# Fitting a helical minibinder to a DUF433 protein

How can one small protein satisfy charged groups, exposed backbone and greasy side chains at once? This site on a DUF433 domain-containing protein from Cyanophyceae presents all three: an arginine and several acids, a loop offering hydrogen bonds, and a patch of leucines and aromatic rings.

Target sequence: MTLKELEPQLLALSPTEKSQAIQLILNSLLNSWHGIEKTLNVCGGDACIRNTRIPVWLLVSYQKQGLSDAKILEAYPTLNAVDLANAWIYAESHPQEIANAILENEAD

Starting binder, 93 residues: SLKEMLEKTAEKAERIIEKQSPFIKRLLKPFLKEFVKKAGKAKTLAEMNKAALKEFGKFLEENKDKMDYNLQRAFNRVLVAYDRKKVAYMQSN

In silico complex, binder last:
Amino acid sequence: MTLKELEPQLLALSPTEKSQAIQLILNSLLNSWHGIEKTLNVCGGDACIRNTRIPVWLLVSYQKQGLSDAKILEAYPTLNAVDLANAWIYAESHPQEIANAILENEAD
Amino acid sequence: SLKEMLEKTAEKAERIIEKQSPFIKRLLKPFLKEFVKKAGKAKTLAEMNKAALKEFGKFLEENKDKMDYNLQRAFNRVLVAYDRKKVAYMQSN
């Protein structure tokens, strides 16, 4: 599918949808997500909460086990609700990356 | 129990470490042994966590010249193994 094929659909989006599409494209292009850092020298390539060694996949694994945001924050007092929100936004946009990381950890 | 949590941490960490190169094993095996020794003296979760963070920090400082991608990844997986067992302990107690 080419950009020319998508153009009519993109131009028909509402102003709100256009804003969302721009943000999605910019985030994808820059490979940069607010509050999340993916560096080789901190988490060994995993996406982590900025300035921590806490991987997004780990937080998602707790959520899948049924822990609430409040319980997660209790276990990680250095994190705040914004950190979790950033992690959830990242995970929603990178579902295969997060699923693969969880599977790799469980294979050990 | 705290002892059981630490034992399970050590078991997971050993499996992670055994999959590593000889260089990484040479660094992480002694670390794990000392970690278990120091953390095993704790009588409360707060004491254990303080000891664990101290040992993690000591390893990072002592080996900062050697922290390539593979060592960084293996060490982080050991750290995460502890965190996961700590969270499970907190949910049961």

The binder meets the site mainly through helix 4, with support from helices 1 and 3. Each mutant is made from, and compared with, the incumbent, the best design so far. All structures and effects on binding are computed, not measured, and reflect how a prediction model judges the interface.

## 1. Y69Q and R73S

Q: What happens when two large side chains early in helix 4 become smaller polar ones?

A: A large predicted loss. Binder Y69 rests against target L40 and G44, R73 pairs with target D46 and E104, and both hydrogen-bond to the G44 backbone. The mutant cannot be placed reliably, and either change could be responsible.

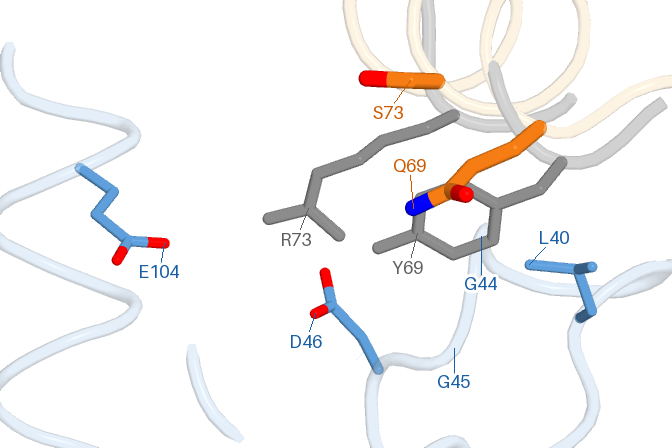
Y69Q and R73S near target L40, G44, D46 and E104, with old side chains gray, new ones orange and target residues blue. Throughout, dashed lines are the polar contacts of just the one model drawn; the description keeps to bonds found in a majority of the models.

## 2. K19L and Y69R

Q: Suppose helix 1 gives up a positive charge and helix 4 acquires one?

A: The predicted loss is large. Leucine cannot keep binder K19's salt bridge to target D108, and arginine replaces the ring lying on target L40 and G44. No dependable pose emerges. Both mutants so far remove Y69, which suggests it matters without proving so.

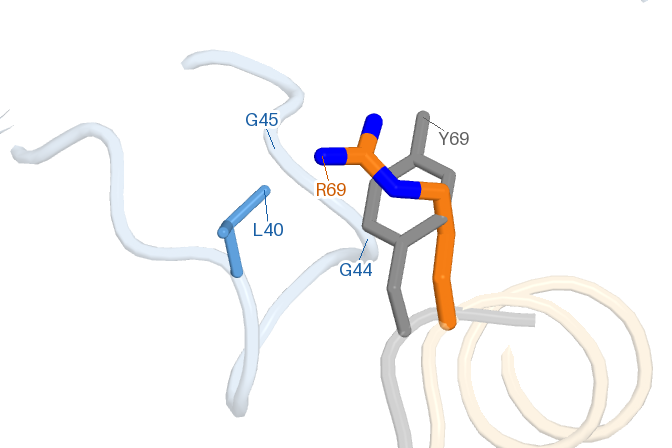
Y69R beside target L40, G44 and G45.

## 3. R84N and V87I

Q: Late in helix 4, what comes of shortening one side chain and enlarging another?

A: Predicted binding falls sharply. Binder R84 lies against target L58, and V87 against target Y62 and Y76. Asparagine may be too short or isoleucine too bulky, but the mutant's placement is too uncertain to tell.

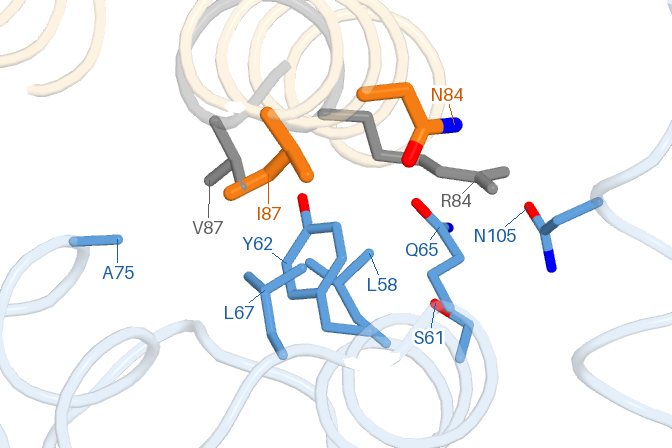
R84N and V87I near target L58, Y62 and L67.

## 4. L79E

Q: What if a leucine in the middle of helix 4 becomes an acid?

A: A large predicted gain makes this the new incumbent. Leucine only grazes target R53, whereas glutamate lies against it and forms a salt bridge, the likely source of the benefit. Binder N76 and D83 also gain hydrogen bonds to the target's R53 backbone and Y76, respectively, while binder Y69 loses its bond to target G44.

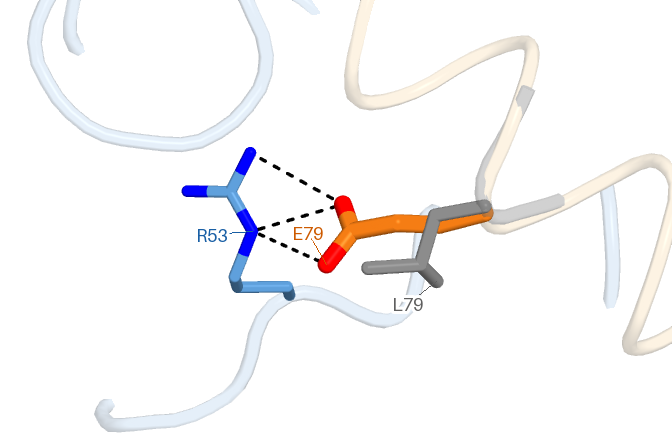
L79E beside target R53.

## 5. Q72F and R73N

Q: How does helix 4 take an aromatic ring next to a short amide?

A: With a large predicted loss. Binder Q72 hydrogen-bonds to target R53 and the N41 backbone, which a phenyl ring cannot do. Asparagine lacks the charge that pairs binder R73 with target D46 and E104. Either omission could matter, and the new contacts cannot be modelled reliably.

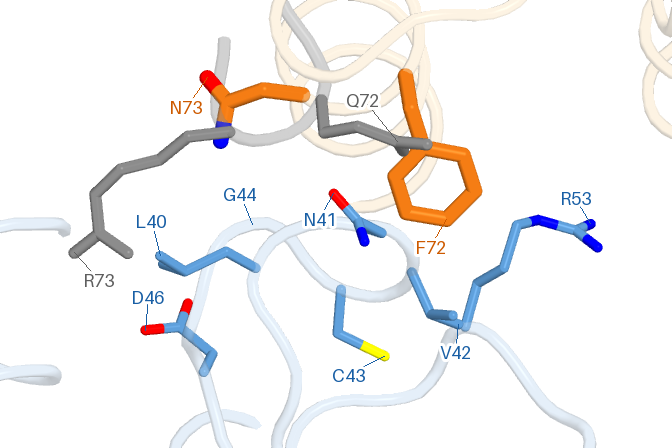
Q72F and R73N near target N41, G44, D46 and R53.

## 6. K19I and R77Q

Q: What follows from removing one positive charge each from helices 1 and 4?

A: A large loss is predicted. Binder K19 and R77 both form salt bridges with target D108, and R77 also bonds to the target's E104 backbone. I19 has no stable partner, and Q77 merely brushes target N105. Other contacts rearrange, but leaving D108 without these two partners is a plausible cause.

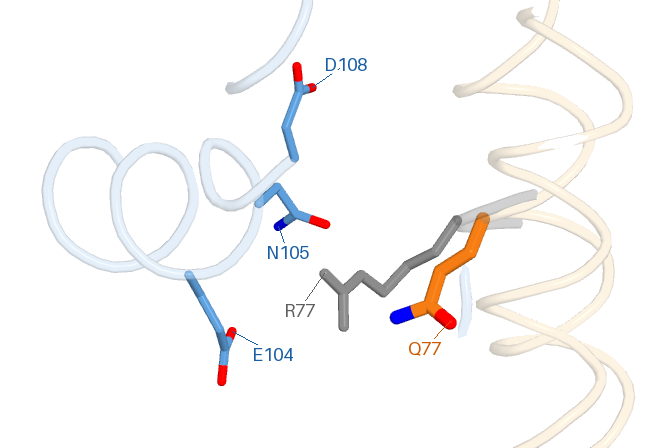
R77Q near target E104, N105 and D108.

## 7. L60E and V87L

Q: What about an acid on helix 3 together with a leucine on helix 4?

A: This mutant suffers a large predicted loss. Binder L60 touches target R53, and V87 touches target Y62; their replacements have no trustworthy placement. An acid near R53 is thus no guarantee, although the change at 87 could equally be at fault.

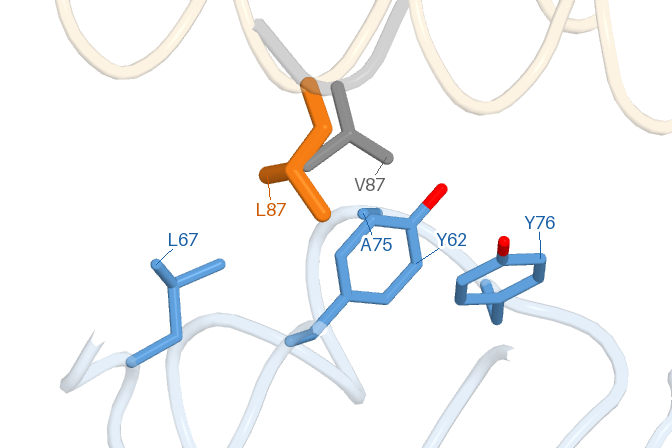
V87L among target Y62, L67, A75 and Y76.

## 8. K12V and Q72S

Q: Does it matter if side chains on both helix 1 and helix 4 get shorter?

A: Predicted binding is about level, and the incumbent stays. V12 abandons lysine's contacts with target N105 and D108, and binder K19 loses its salt bridge. S72 trades hydrogen bonds with target N41 and R53 for bonds to the L40 and G44 backbone, while binder F75 settles against R53. These exchanges may cancel.

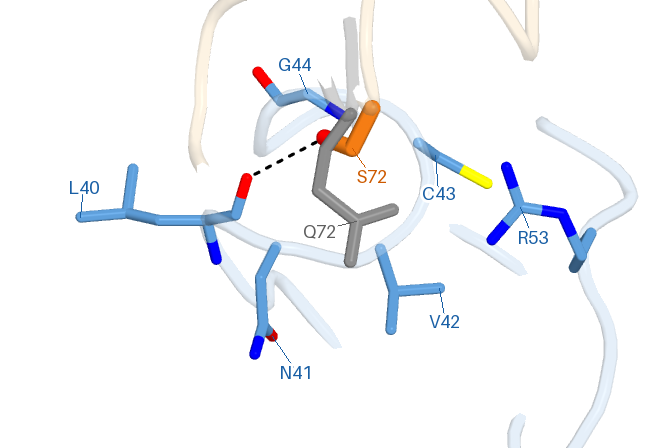
Q72S near target L40, N41, G44 and R53.

## 9. R73W and Q91M

Q: What if both ends of helix 4 become more hydrophobic?

A: The result is a predicted loss. W73 only skims target G44, giving up arginine's backbone hydrogen bond there and its salt bridges to target D46 and E104. M91 keeps glutamine's contact with target L67 and adds K71, apparently too little to compensate.

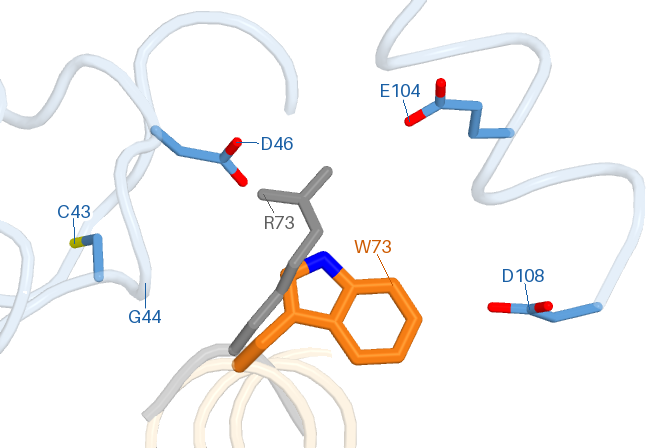
R73W near target G44, D46 and E104.

## 10. N76L and R84D

Q: How does helix 4 fare with an amide made greasy and a charge reversed?

A: It shows a large predicted loss. Binder N76 touches target C43 and hydrogen-bonds to the R53 backbone, a bond leucine's side chain cannot make. Aspartate may be too short to replace binder R84 against target L58 and S61. Without a reliable pose, both explanations remain tentative.

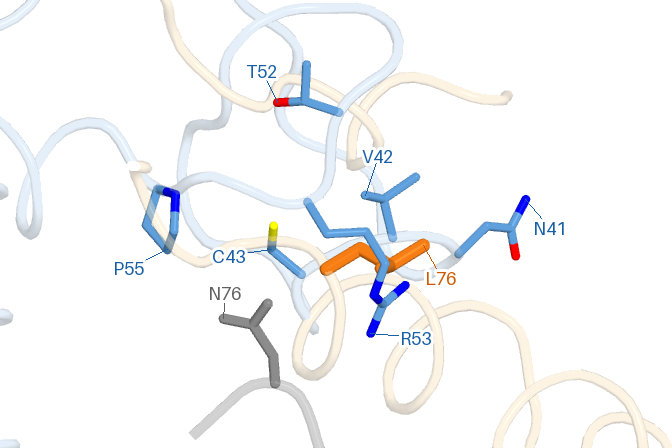
N76L, laid onto the earlier design's pose, near target V42, C43, R53 and P55.

## 11. Q72S and N76S

Q: What if two amides one turn apart on helix 4 both become serine?

A: A predicted gain follows, and both changes join L79E in the incumbent. S72 gives up hydrogen bonds to target N41 and R53, but nestles against N41 and V42 and bonds to the G44 backbone. S76 keeps only the contact with target C43. Although a few contacts disappear elsewhere, the backbones of binder M67 and Y69 now bond to target N41, and binder F75 meets R53. Smaller side chains may let the loop sit better, but neither serine is tested alone.

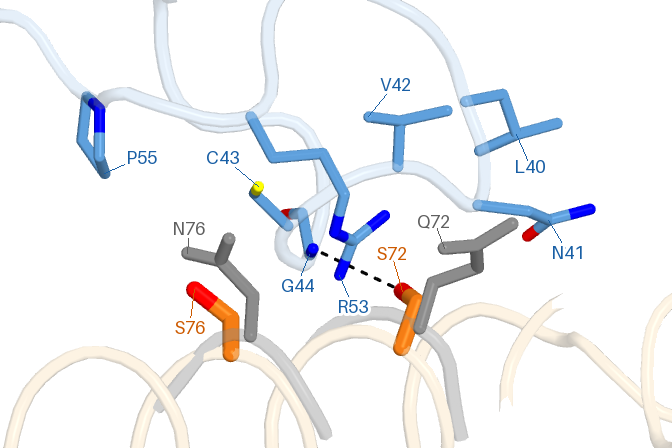
Q72S and N76S near target N41, V42, C43, G44 and R53.

## 12. L60Y and D68L

Q: What do a tyrosine on helix 3 and a leucine in the following loop bring?

A: They bring a large predicted loss. Y60 still touches target R53, as leucine does, while L68 loses aspartate's faint contact with target N41. The binder adopts a different pose, which these small local differences do not explain.

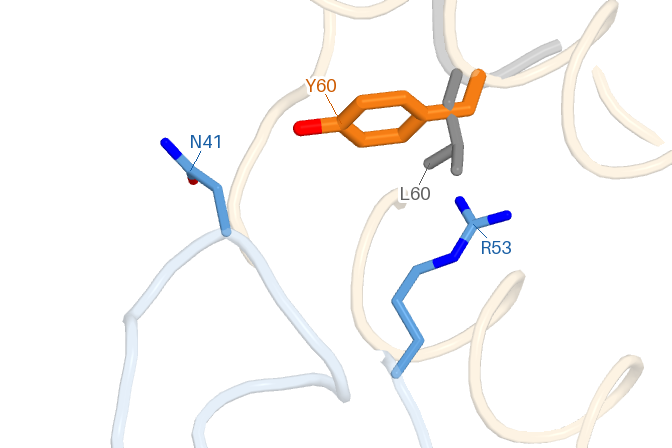
L60Y near target N41 and R53.

## 13. R84M and K86R

Q: Suppose helix 4 trades an arginine for methionine, and a nearby lysine for arginine?

A: A gain is predicted, so both changes carry forward. M84 keeps the contact with target L58 but drops a hydrogen bond to target S61. R86 bonds to the target's A75 backbone, just as lysine does. Binder V87 picks up target Y76, and helix 1 rearranges its bonds to target N105 and D108. Uncharged methionine may suit its leucine neighbour better, though the credit belongs to the pair.

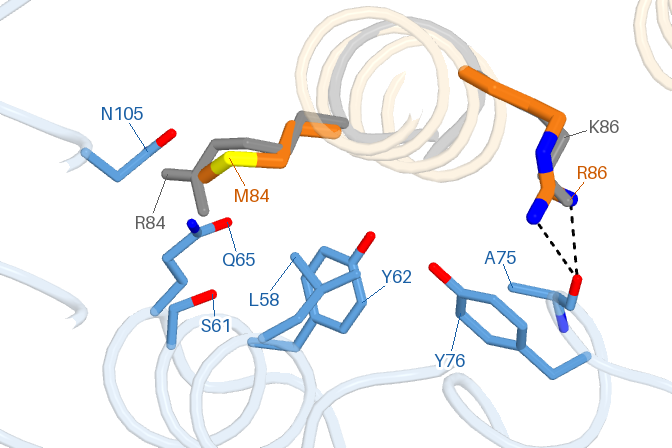
R84M and K86R near target L58, S61, A75 and Y76.

## 14. R73H and Q91E

Q: What happens with histidine early in helix 4 and glutamate at its far end?

A: The prediction is essentially unchanged, and the incumbent holds. H73 stays against target G44 and replaces salt bridges to D46 and E104 with a hydrogen bond to E104. E91 touches target L67 as glutamine does. In this combination, arginine at 73 appears dispensable.

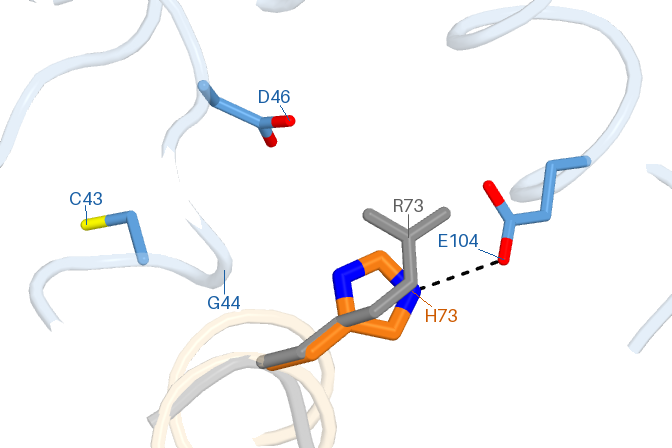
R73H near target G44, D46 and E104.

## 15. Q91F

Q: What does an aromatic ring at the end of helix 4 do by itself?

A: Neither gain nor loss is predicted, and the change is not kept. F91 extends glutamine's contact with target L67 to K71 and E74. Elsewhere, binder R73 gains a hydrogen bond to the target loop and Y69 loses one. Touching more residues need not improve an interface.

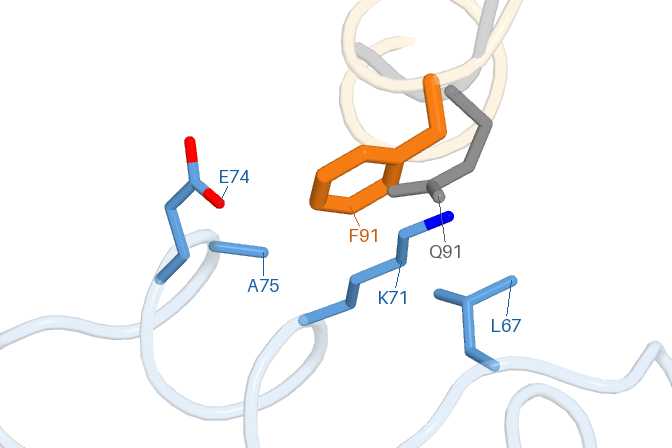
Q91F near target L67, K71 and E74.

## 16. R73H and Q91F

Q: And if that histidine and that phenylalanine come together?

A: Together they give a large predicted loss. H73 bonds to target E104 without arginine's salt bridges or G44 contact, and F91 touches target L67 and K71. The pose shifts, parting binder K12 and R15 from target D108 and breaking binder Y69's bond to target N41. Each change is tolerated in another setting, so their effects seem to depend on each other.

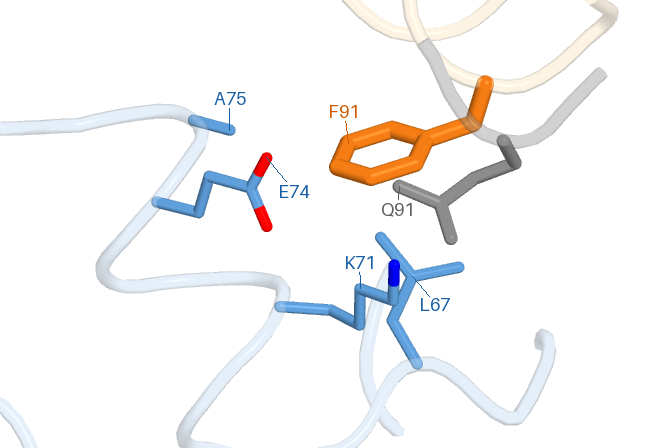
Q91F beside target L67, K71, E74 and A75.

## 17. K19R and D83W

Q: What comes of a longer base on helix 1 and a bulky ring on helix 4?

A: This pair yields a predicted loss. R19 preserves the salt bridge to target D108 and adds a bond to the A107 backbone. W83 bonds through its backbone to target Y62, but forfeits aspartate's hydrogen bond and packing with target Y76. Binder V87 loses that tyrosine too, making D83W the likelier cause.

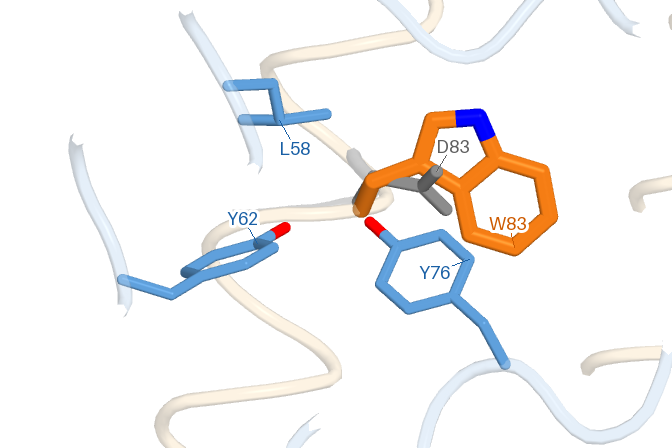
D83W near target L58, Y62 and Y76.

## 18. M84S and V87W

Q: What if one helix 4 side chain shrinks while another, a turn along, grows?

A: A large loss is predicted. S84 gives up methionine's contact with target L58 and scarcely reaches Y62. W87 spreads over target Y62, Q65 and L67 but loses valine's contact with Y76. The added bulk apparently cannot replace the original fit, though the two changes are not separated.

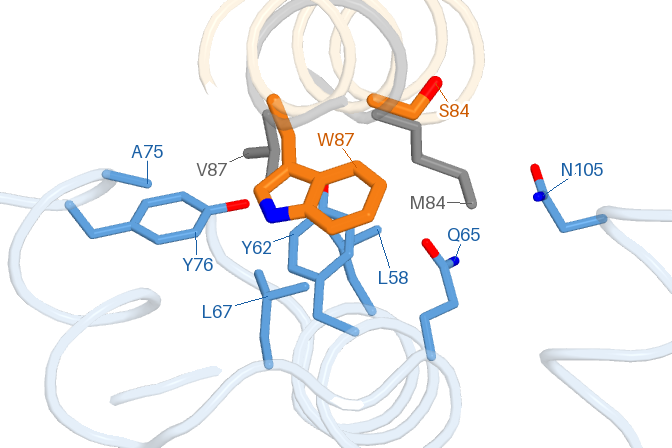
M84S and V87W among target L58, Y62, Q65, L67 and Y76.

## What this target wants

The best design overall is mutant 13, carrying Q72S, N76S, L79E, R84M and K86R. It has a confidently modelled interface and a large predicted gain over the start.

Final binder: SLKEMLEKTAEKAERIIEKQSPFIKRLLKPFLKEFVKKAGKAKTLAEMNKAALKEFGKFLEENKDKMDYNLSRAFSRVEVAYDMKRVAYMQSN

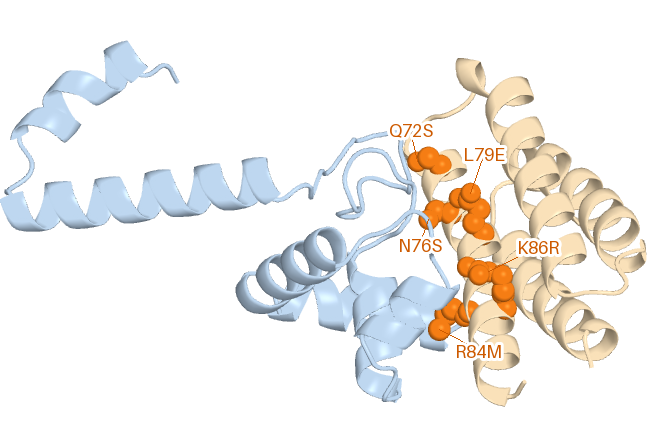
The final complex, with the target pale blue, the binder pale orange and side chains that differ from the start as orange spheres.

The predictions favor matched charges. The clearest case is glutamate at binder position 79 facing target R53, which binder L60 and F75 also touch. Basic residues at binder positions 19, 73 and 77 meet the target's acidic D46, E104 and D108. Histidine can stand in at 73, but only in one of the two combinations tried.

At the target loop from N41 to G44, they favor the pair of small serines at binder positions 72 and 76, with tyrosine retained at 69. Farther along, they favor modest hydrophobic side chains, binder V80, M84 and V87, against target W57, L58, Y62 and Y76. Binder D83 and R86 supply hydrogen bonds beside this patch, while position 91 is comparatively permissive.

The patterns to avoid come from paired changes, so they are less certain: stripping positive charge from around target D108, placing greasy side chains at binder positions 72, 73 or 76, putting a short polar residue at 84, and adding bulk at 83 or 87.